Client: How does a nanobody grip a mostly helical surface where greasy side chains lie right beside charged ones? My target is a metal-sensitive transcriptional repressor from Thermosporothrix.

Target sequence: MKEQERYEYLRRQIRKECKRIRQLLRDGVTPEHARTIRRCNQRIAQCVLQLDQCIGRDRTDDILARIYIRLGLVNVNVRSLTPSVIAEIHE

Starting nanobody: QVQLVESGGGLVQAGGSLRLSCAASGSTSISFSVGWYRQAPGKQREVVATSFLLGVINYADSVKGRFTISRDNDKNTVDLQMNNLKPEDTADYYCRAAELRRDGSLKTYWGQGTQVTVSS

Co-folded model of the target and the binder:
Amino acid sequence: MKEQERYEYLRRQIRKECKRIRQLLRDGVTPEHARTIRRCNQRIAQCVLQLDQCIGRDRTDDILARIYIRLGLVNVNVRSLTPSVIAEIHE
Amino acid sequence: QVQLVESGGGLVQAGGSLRLSCAASGSTSISFSVGWYRQAPGKQREVVATSFLLGVINYADSVKGRFTISRDNDKNTVDLQMNNLKPEDTADYYCRAAELRRDGSLKTYWGQGTQVTVSS
Repeated sequence: MKEQERYEYLRRQIRKECKRIRQLLRDGVTPEHARTIRRCNQRIAQCVLQLDQCIGRDRTDDILARIYIRLGLVNVNVRSLTPSVIAEIHE
Repeated sequence: QVQLVESGGGLVQAGGSLRLSCAASGSTSISFSVGWYRQAPGKQREVVATSFLLGVINYADSVKGRFTISRDNDKNTVDLQMNNLKPEDTADYYCRAAELRRDGSLKTYWGQGTQVTVSS
């Protein structure tokens, strides 16, 4: 019961942050947007770590992959971003 | 067929540094998720550092500020720089990669591990 509620909460939080990243990428990536994406990534990372502890890494990666695919985030790294923006997001 | 090979482990004094590398052979594309895990004798395997698409990076609290995960594009490796090592960092260190398939499923690869021993 408590574990299922935590699982659903973590999934929901990851999806929320990914939607925010998607919107920021659609708006065009400025230095401010890159910093916001970095903070969203940090919150996703915290959720992923907790999911990994609950259900293991393989299943956690499956959940994250499904969310990224549905939101169209898988192919972003290369096509629409400059090297300097990519570096800022990854820093 | 993809095979992950770790290198860089060994014996080091507390306060020292090591750099682990994970090379993928047989494939050019380890793509969705890469990371380092460790397992000390008698303990559960734990995450040390991971990197996902779009710059999602995790560190375990116990290594934050001391360890850095990075990619070396020249060598096609995923590296873990370990600084200010402590005896508690003693473990077998494993590289993991997940390849995202077109149907949305993942194929996971693990390396055989490299031993890190930190003496006091």

Consultant: It has to cover the nonpolar surface without burying charges that lack partners. Every structure and outcome here is computed, and none has been checked by experiment. Numbering runs sequentially along each chain, without an antibody scheme.

Client: The nanobody's Phe52, in CDR2, rests against the target's Val48, Arg57 and Leu64. Is Phe52Asp worth synthesizing for tighter binding?

Consultant: No, it is predicted to bind far worse, with no reliable pose. Replacing the ring with a short carboxylate probably empties a hydrophobic contact and strands a charge there.

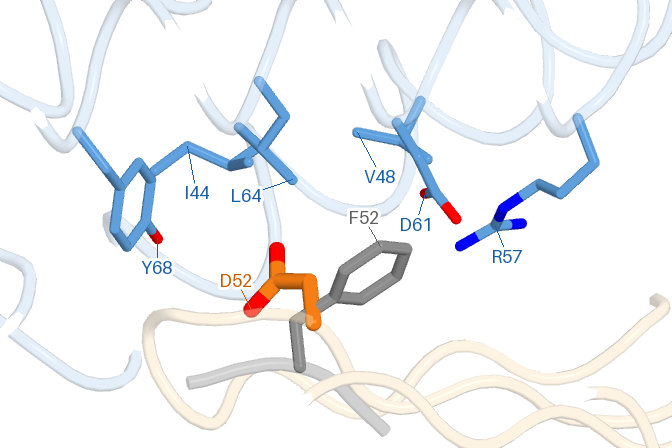
Phe52Asp laid onto the earlier pose near target Val48, Arg57 and Leu64, with the old side chain gray, the new one orange and target residues blue. Here and below, any dashes link polar atoms that lie close in one sampled model; the discussion ignores those that don't recur across predictions.

Client: Ile57 in our CDR2 only grazes the target's Ala45. True or false: Ile57Val and the current lead bind about equally?

Consultant: True, as modelled. Valine also just brushes Ala45, so the missing carbon seems to contribute little. Isoleucine stays.

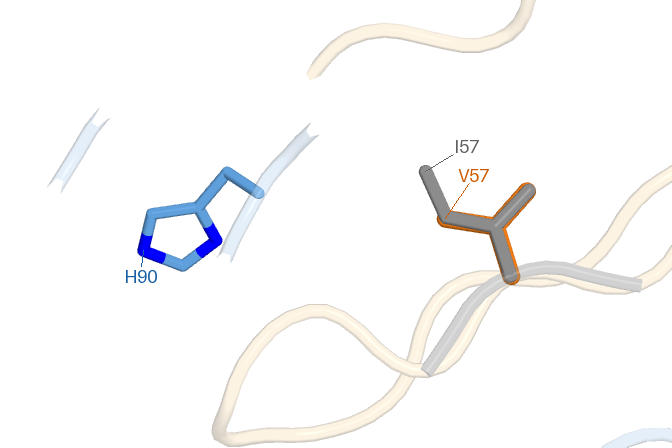
Ile57Val with target His90.

Client: Our Leu106, in CDR3, lies against target Asp61 and Ala65. How does Leu106Ala change affinity?

Consultant: It lowers predicted affinity, and the pose becomes uncertain. A methyl group is probably too short to cover that stretch of helix.

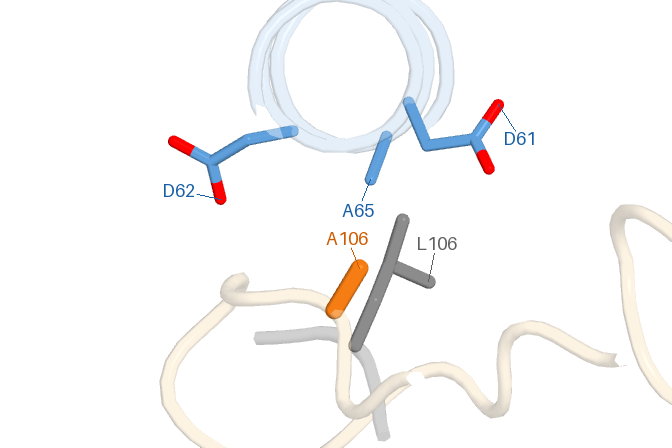
Leu106Ala with target Asp61, Asp62 and Ala65.

Client: Is Leu106Ile, facing the same Asp61 and Ala65, a poorer binder than the current lead?

Consultant: Yes, it is predicted to be poorer, again without a dependable pose. Isoleucine matches leucine in size but branches nearer the backbone. Together with alanine, that suggests both reach and shape matter.

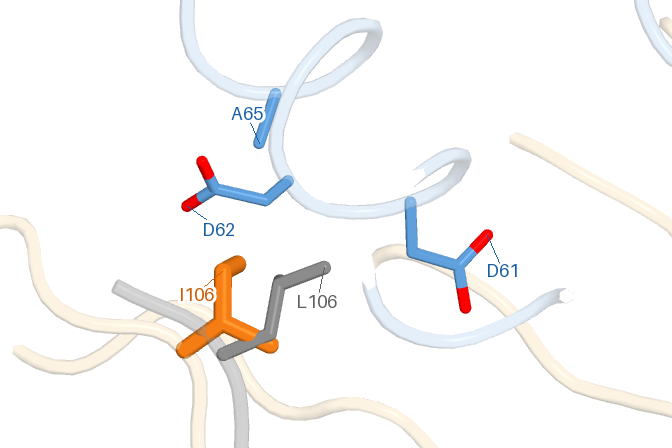
Leu106Ile with target Asp61, Asp62 and Ala65.

Client: Our Ile30, in CDR1, has no lasting contact with the target. Could Ile30Pro weaken the interaction?

Consultant: Unlikely; it is predicted to strengthen it, and this variant becomes the current lead. Proline makes no lasting contact either, but our Phe32 now reaches target Asp61, and Leu53 gains a backbone hydrogen bond to target Tyr68. Our Thr50 and Phe52 leave target Arg57, and Asn58 loses its hydrogen bond to the target's Ala45 backbone. Proline may stiffen the loop, though the contacts alone don't explain the gain.

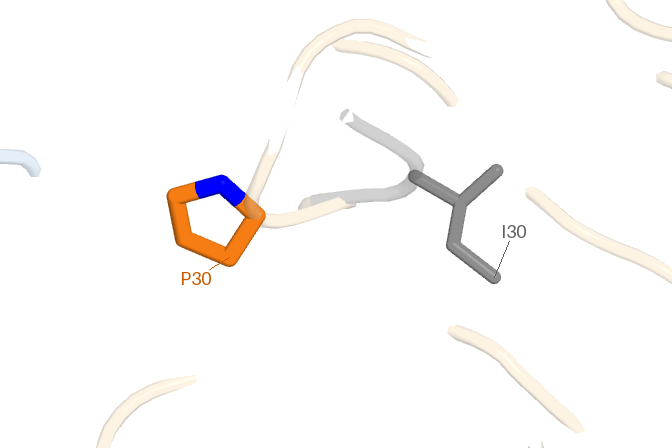
Ile30Pro, with the old binder laid onto the new pose and no target residue close enough to draw.

Client: With proline in place, our Phe52 sits on target Val48 and Leu64. Is Phe52Asp worth making in this background?

Consultant: No, predicted binding is far worse here too, and no trustworthy pose emerges. The same result in both backgrounds suggests this patch needs a nonpolar partner.

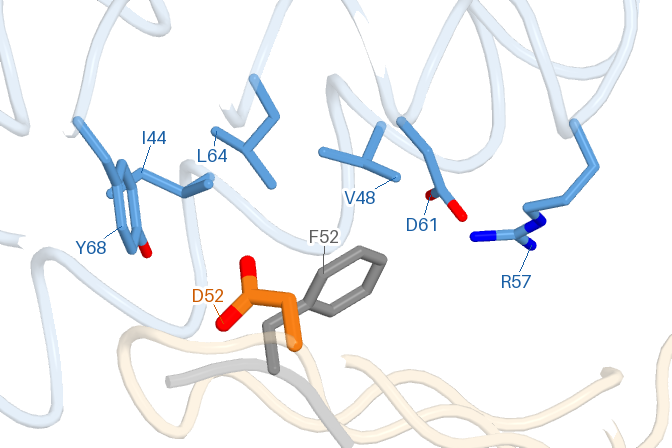
Phe52Asp laid onto the earlier pose, with target Ile44, Val48, Leu64 and Tyr68.

Client: Ser29 in our CDR1 has no steady partner on the target. Suppose I claim Ser29Asn binds about as well as the current lead.

Consultant: The prediction agrees. Asparagine finds no steady partner either, so both polar side chains presumably face solvent. Serine stays.

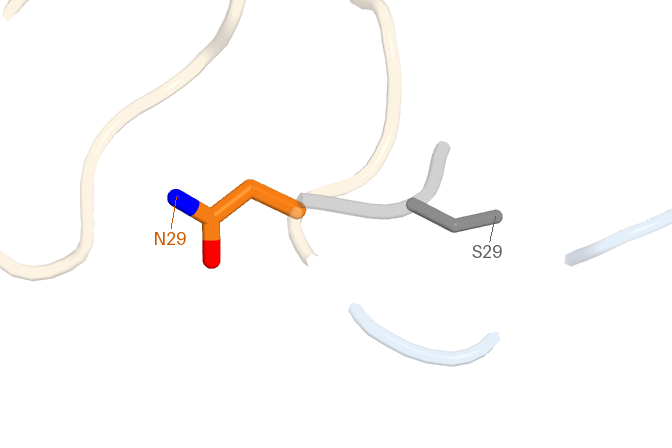
Ser29Asn, with no target residue close enough to draw.

Client: Our Arg96, at the base of CDR3, forms salt bridges with target Asp58 and Asp61. What does Arg96Met do to affinity?

Consultant: Computed affinity falls sharply, and the pose is no longer reliable. Methionine keeps much of the length but has no charge, which likely leaves those aspartates uncompensated.

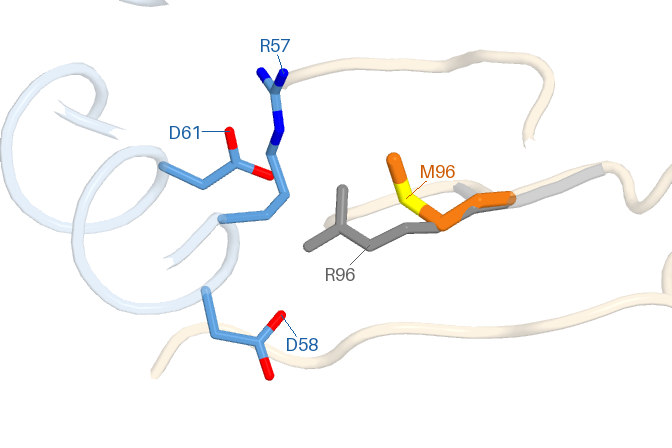
Arg96Met laid onto the earlier pose, with target Arg57, Asp58 and Asp61.

Client: In the current lead, our Ser33 hydrogen-bonds to target Asp61. Is Ser33Tyr a poorer binder?

Consultant: Yes, far poorer by prediction, with no convincing pose. Tyrosine retains a hydroxyl, but its rigid ring probably cannot fit while aiming that group at Asp61.

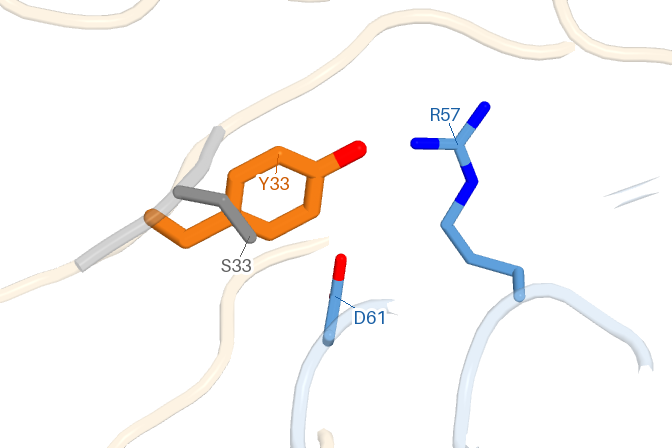
Ser33Tyr laid onto the earlier pose, with target Arg57 and Asp61.

Client: Could Ser33Lys, replacing that same hydrogen bond to Asp61, weaken the interaction?

Consultant: Unlikely; it is expected to strengthen it greatly, and it joins Pro30 in the current lead. Lysine lies along target Asp61 and forms a salt bridge with it, while our Arg96 gives up its own bridge to that residue. Our Phe52 also reaches Asp61, and Asn58 regains its bond to the Ala45 backbone. Our Leu53 loses its bond to Tyr68, and Leu54 leaves target Val76. A flexible, positive chain can plausibly reach the carboxylate where a ring cannot, and each aspartate now has its own partner.

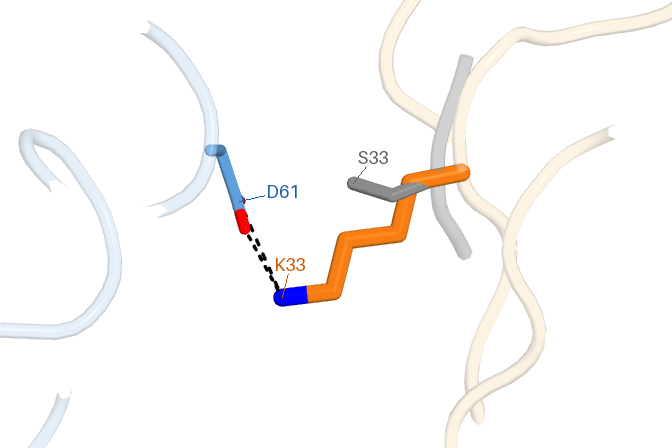
Ser33Lys with target Asp61.

Client: Our Val56, in CDR2, contacts target Asn41, Ile44 and Ala45. Is Val56Ala worth synthesizing?

Consultant: Probably not; predicted binding looks unchanged, so valine stays. Alanine keeps those neighbours and adds a backbone hydrogen bond to Asn41. Our Leu54 gains contact with target Cys18 and a backbone bond to Tyr68, and our Asn73 meets target Arg79. Meanwhile Phe52 leaves Asp61 and Leu53 leaves target Val74. The gains and losses may cancel.

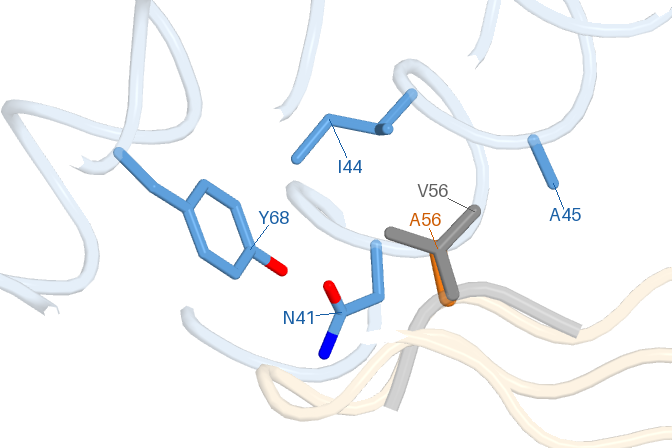
Val56Ala with target Asn41, Ile44, Ala45 and Tyr68.

Client: Our neighbouring Gly55 skims target Asn41, Ile89 and His90. True or false: Gly55Tyr binds about as well as the current lead?

Consultant: False; it is modelled as far worse, with no settled pose. There may be no room for a ring, or the turn may need a backbone shape that glycine adopts easily.

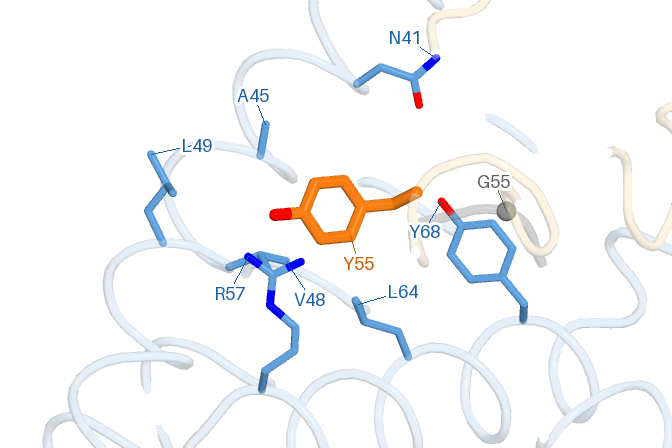
Gly55Tyr with target Asn41, Ala45, Val48, Leu64 and Tyr68.

Client: Leu100 in our CDR3 nestles against target Ile69 and Val74. How does Leu100Pro affect affinity?

Consultant: Predicted affinity drops steeply, and the placement becomes doubtful. Proline shortens the hydrophobic reach and constrains the backbone, and either effect could be responsible.

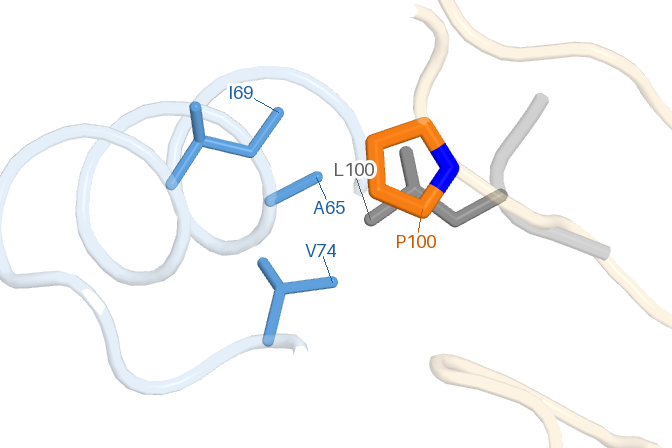
Leu100Pro with target Ala65, Ile69 and Val74.

Client: Our Leu53, in CDR2, now touches target Val74 and Val78. Is Leu53Asp a poorer binder?

Consultant: Yes, much poorer in the prediction. Aspartate loses both valines and only grazes target Leu73. These nonpolar surroundings likely offer nothing to repay stripping water from a carboxylate.

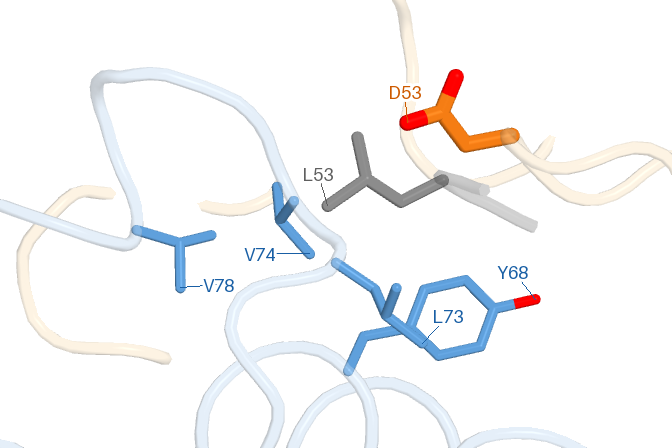
Leu53Asp with target Tyr68, Leu73, Val74 and Val78.

Client: Our Ile57 now leans on target His90. Could Ile57Leu weaken the interaction?

Consultant: Yes, it is predicted to, so isoleucine stays. Leucine only brushes target Ala45, His90 and Glu91, although our Leu54 regains Val76. Since valine was tolerated in the starting design, branching close to the backbone may suit this position.

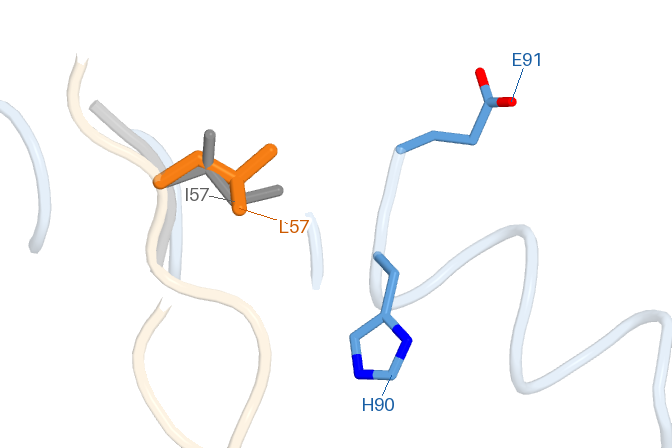
Ile57Leu with target His90 and Glu91.

Client: Back at our Leu53, against target Val74 and Val78, is Leu53Ile worth synthesizing?

Consultant: Yes, likely worth it: predicted binding improves, and it becomes the current lead. Isoleucine trades the valines for target Tyr68, while our Phe32 loses contact with Asp61. Unlike aspartate it stays hydrophobic, and its shape may fit the aromatic ring better, though the contacts don't establish why the trade helps.

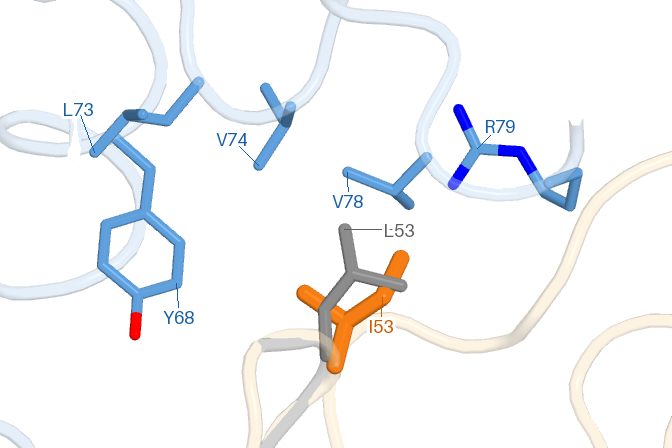
Leu53Ile with target Tyr68, Leu73, Val74, Val78 and Arg79.

Client: Which design is best overall?

Consultant: The one carrying Ile30Pro, Ser33Lys and Leu53Ile. It is predicted to bind far better than the start, with a confidently modelled interface.

Final sequence: QVQLVESGGGLVQAGGSLRLSCAASGSTSPSFKVGWYRQAPGKQREVVATSFILGVINYADSVKGRFTISRDNDKNTVDLQMNNLKPEDTADYYCRAAELRRDGSLKTYWGQGTQVTVSS

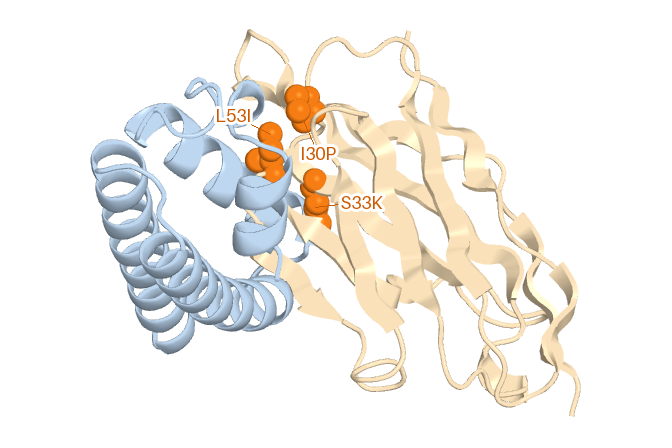
The final complex, with the target pale blue, the binder pale orange and side chains that differ from the start as orange spheres.

Client: So what does this target want from a binder?

Consultant: The predictions favor hydrophobic cover with positive charges alongside it. On the nanobody, Lys33 pairs with target Asp61, and Arg96 with target Asp58. Phe52 covers target Val48 and Leu64, Ile53 meets Tyr68, Leu100 reaches Ile69 and Val74, and Leu106 lies over Asp61 and Ala65. Our Phe32, Leu54 and Asn58 add packing or hydrogen bonds, but no variant tests them.

Away from the main contacts, the predictions favor proline at binder position 30, glycine at 55 and isoleucine or valine at 57. They tolerate asparagine at 29 and alanine at 56. They argue against aspartate at 52 or 53, tyrosine at 33 or 55, proline at 100, leucine at 57, removing the charge at 96, and shortening or rebranching Leu106.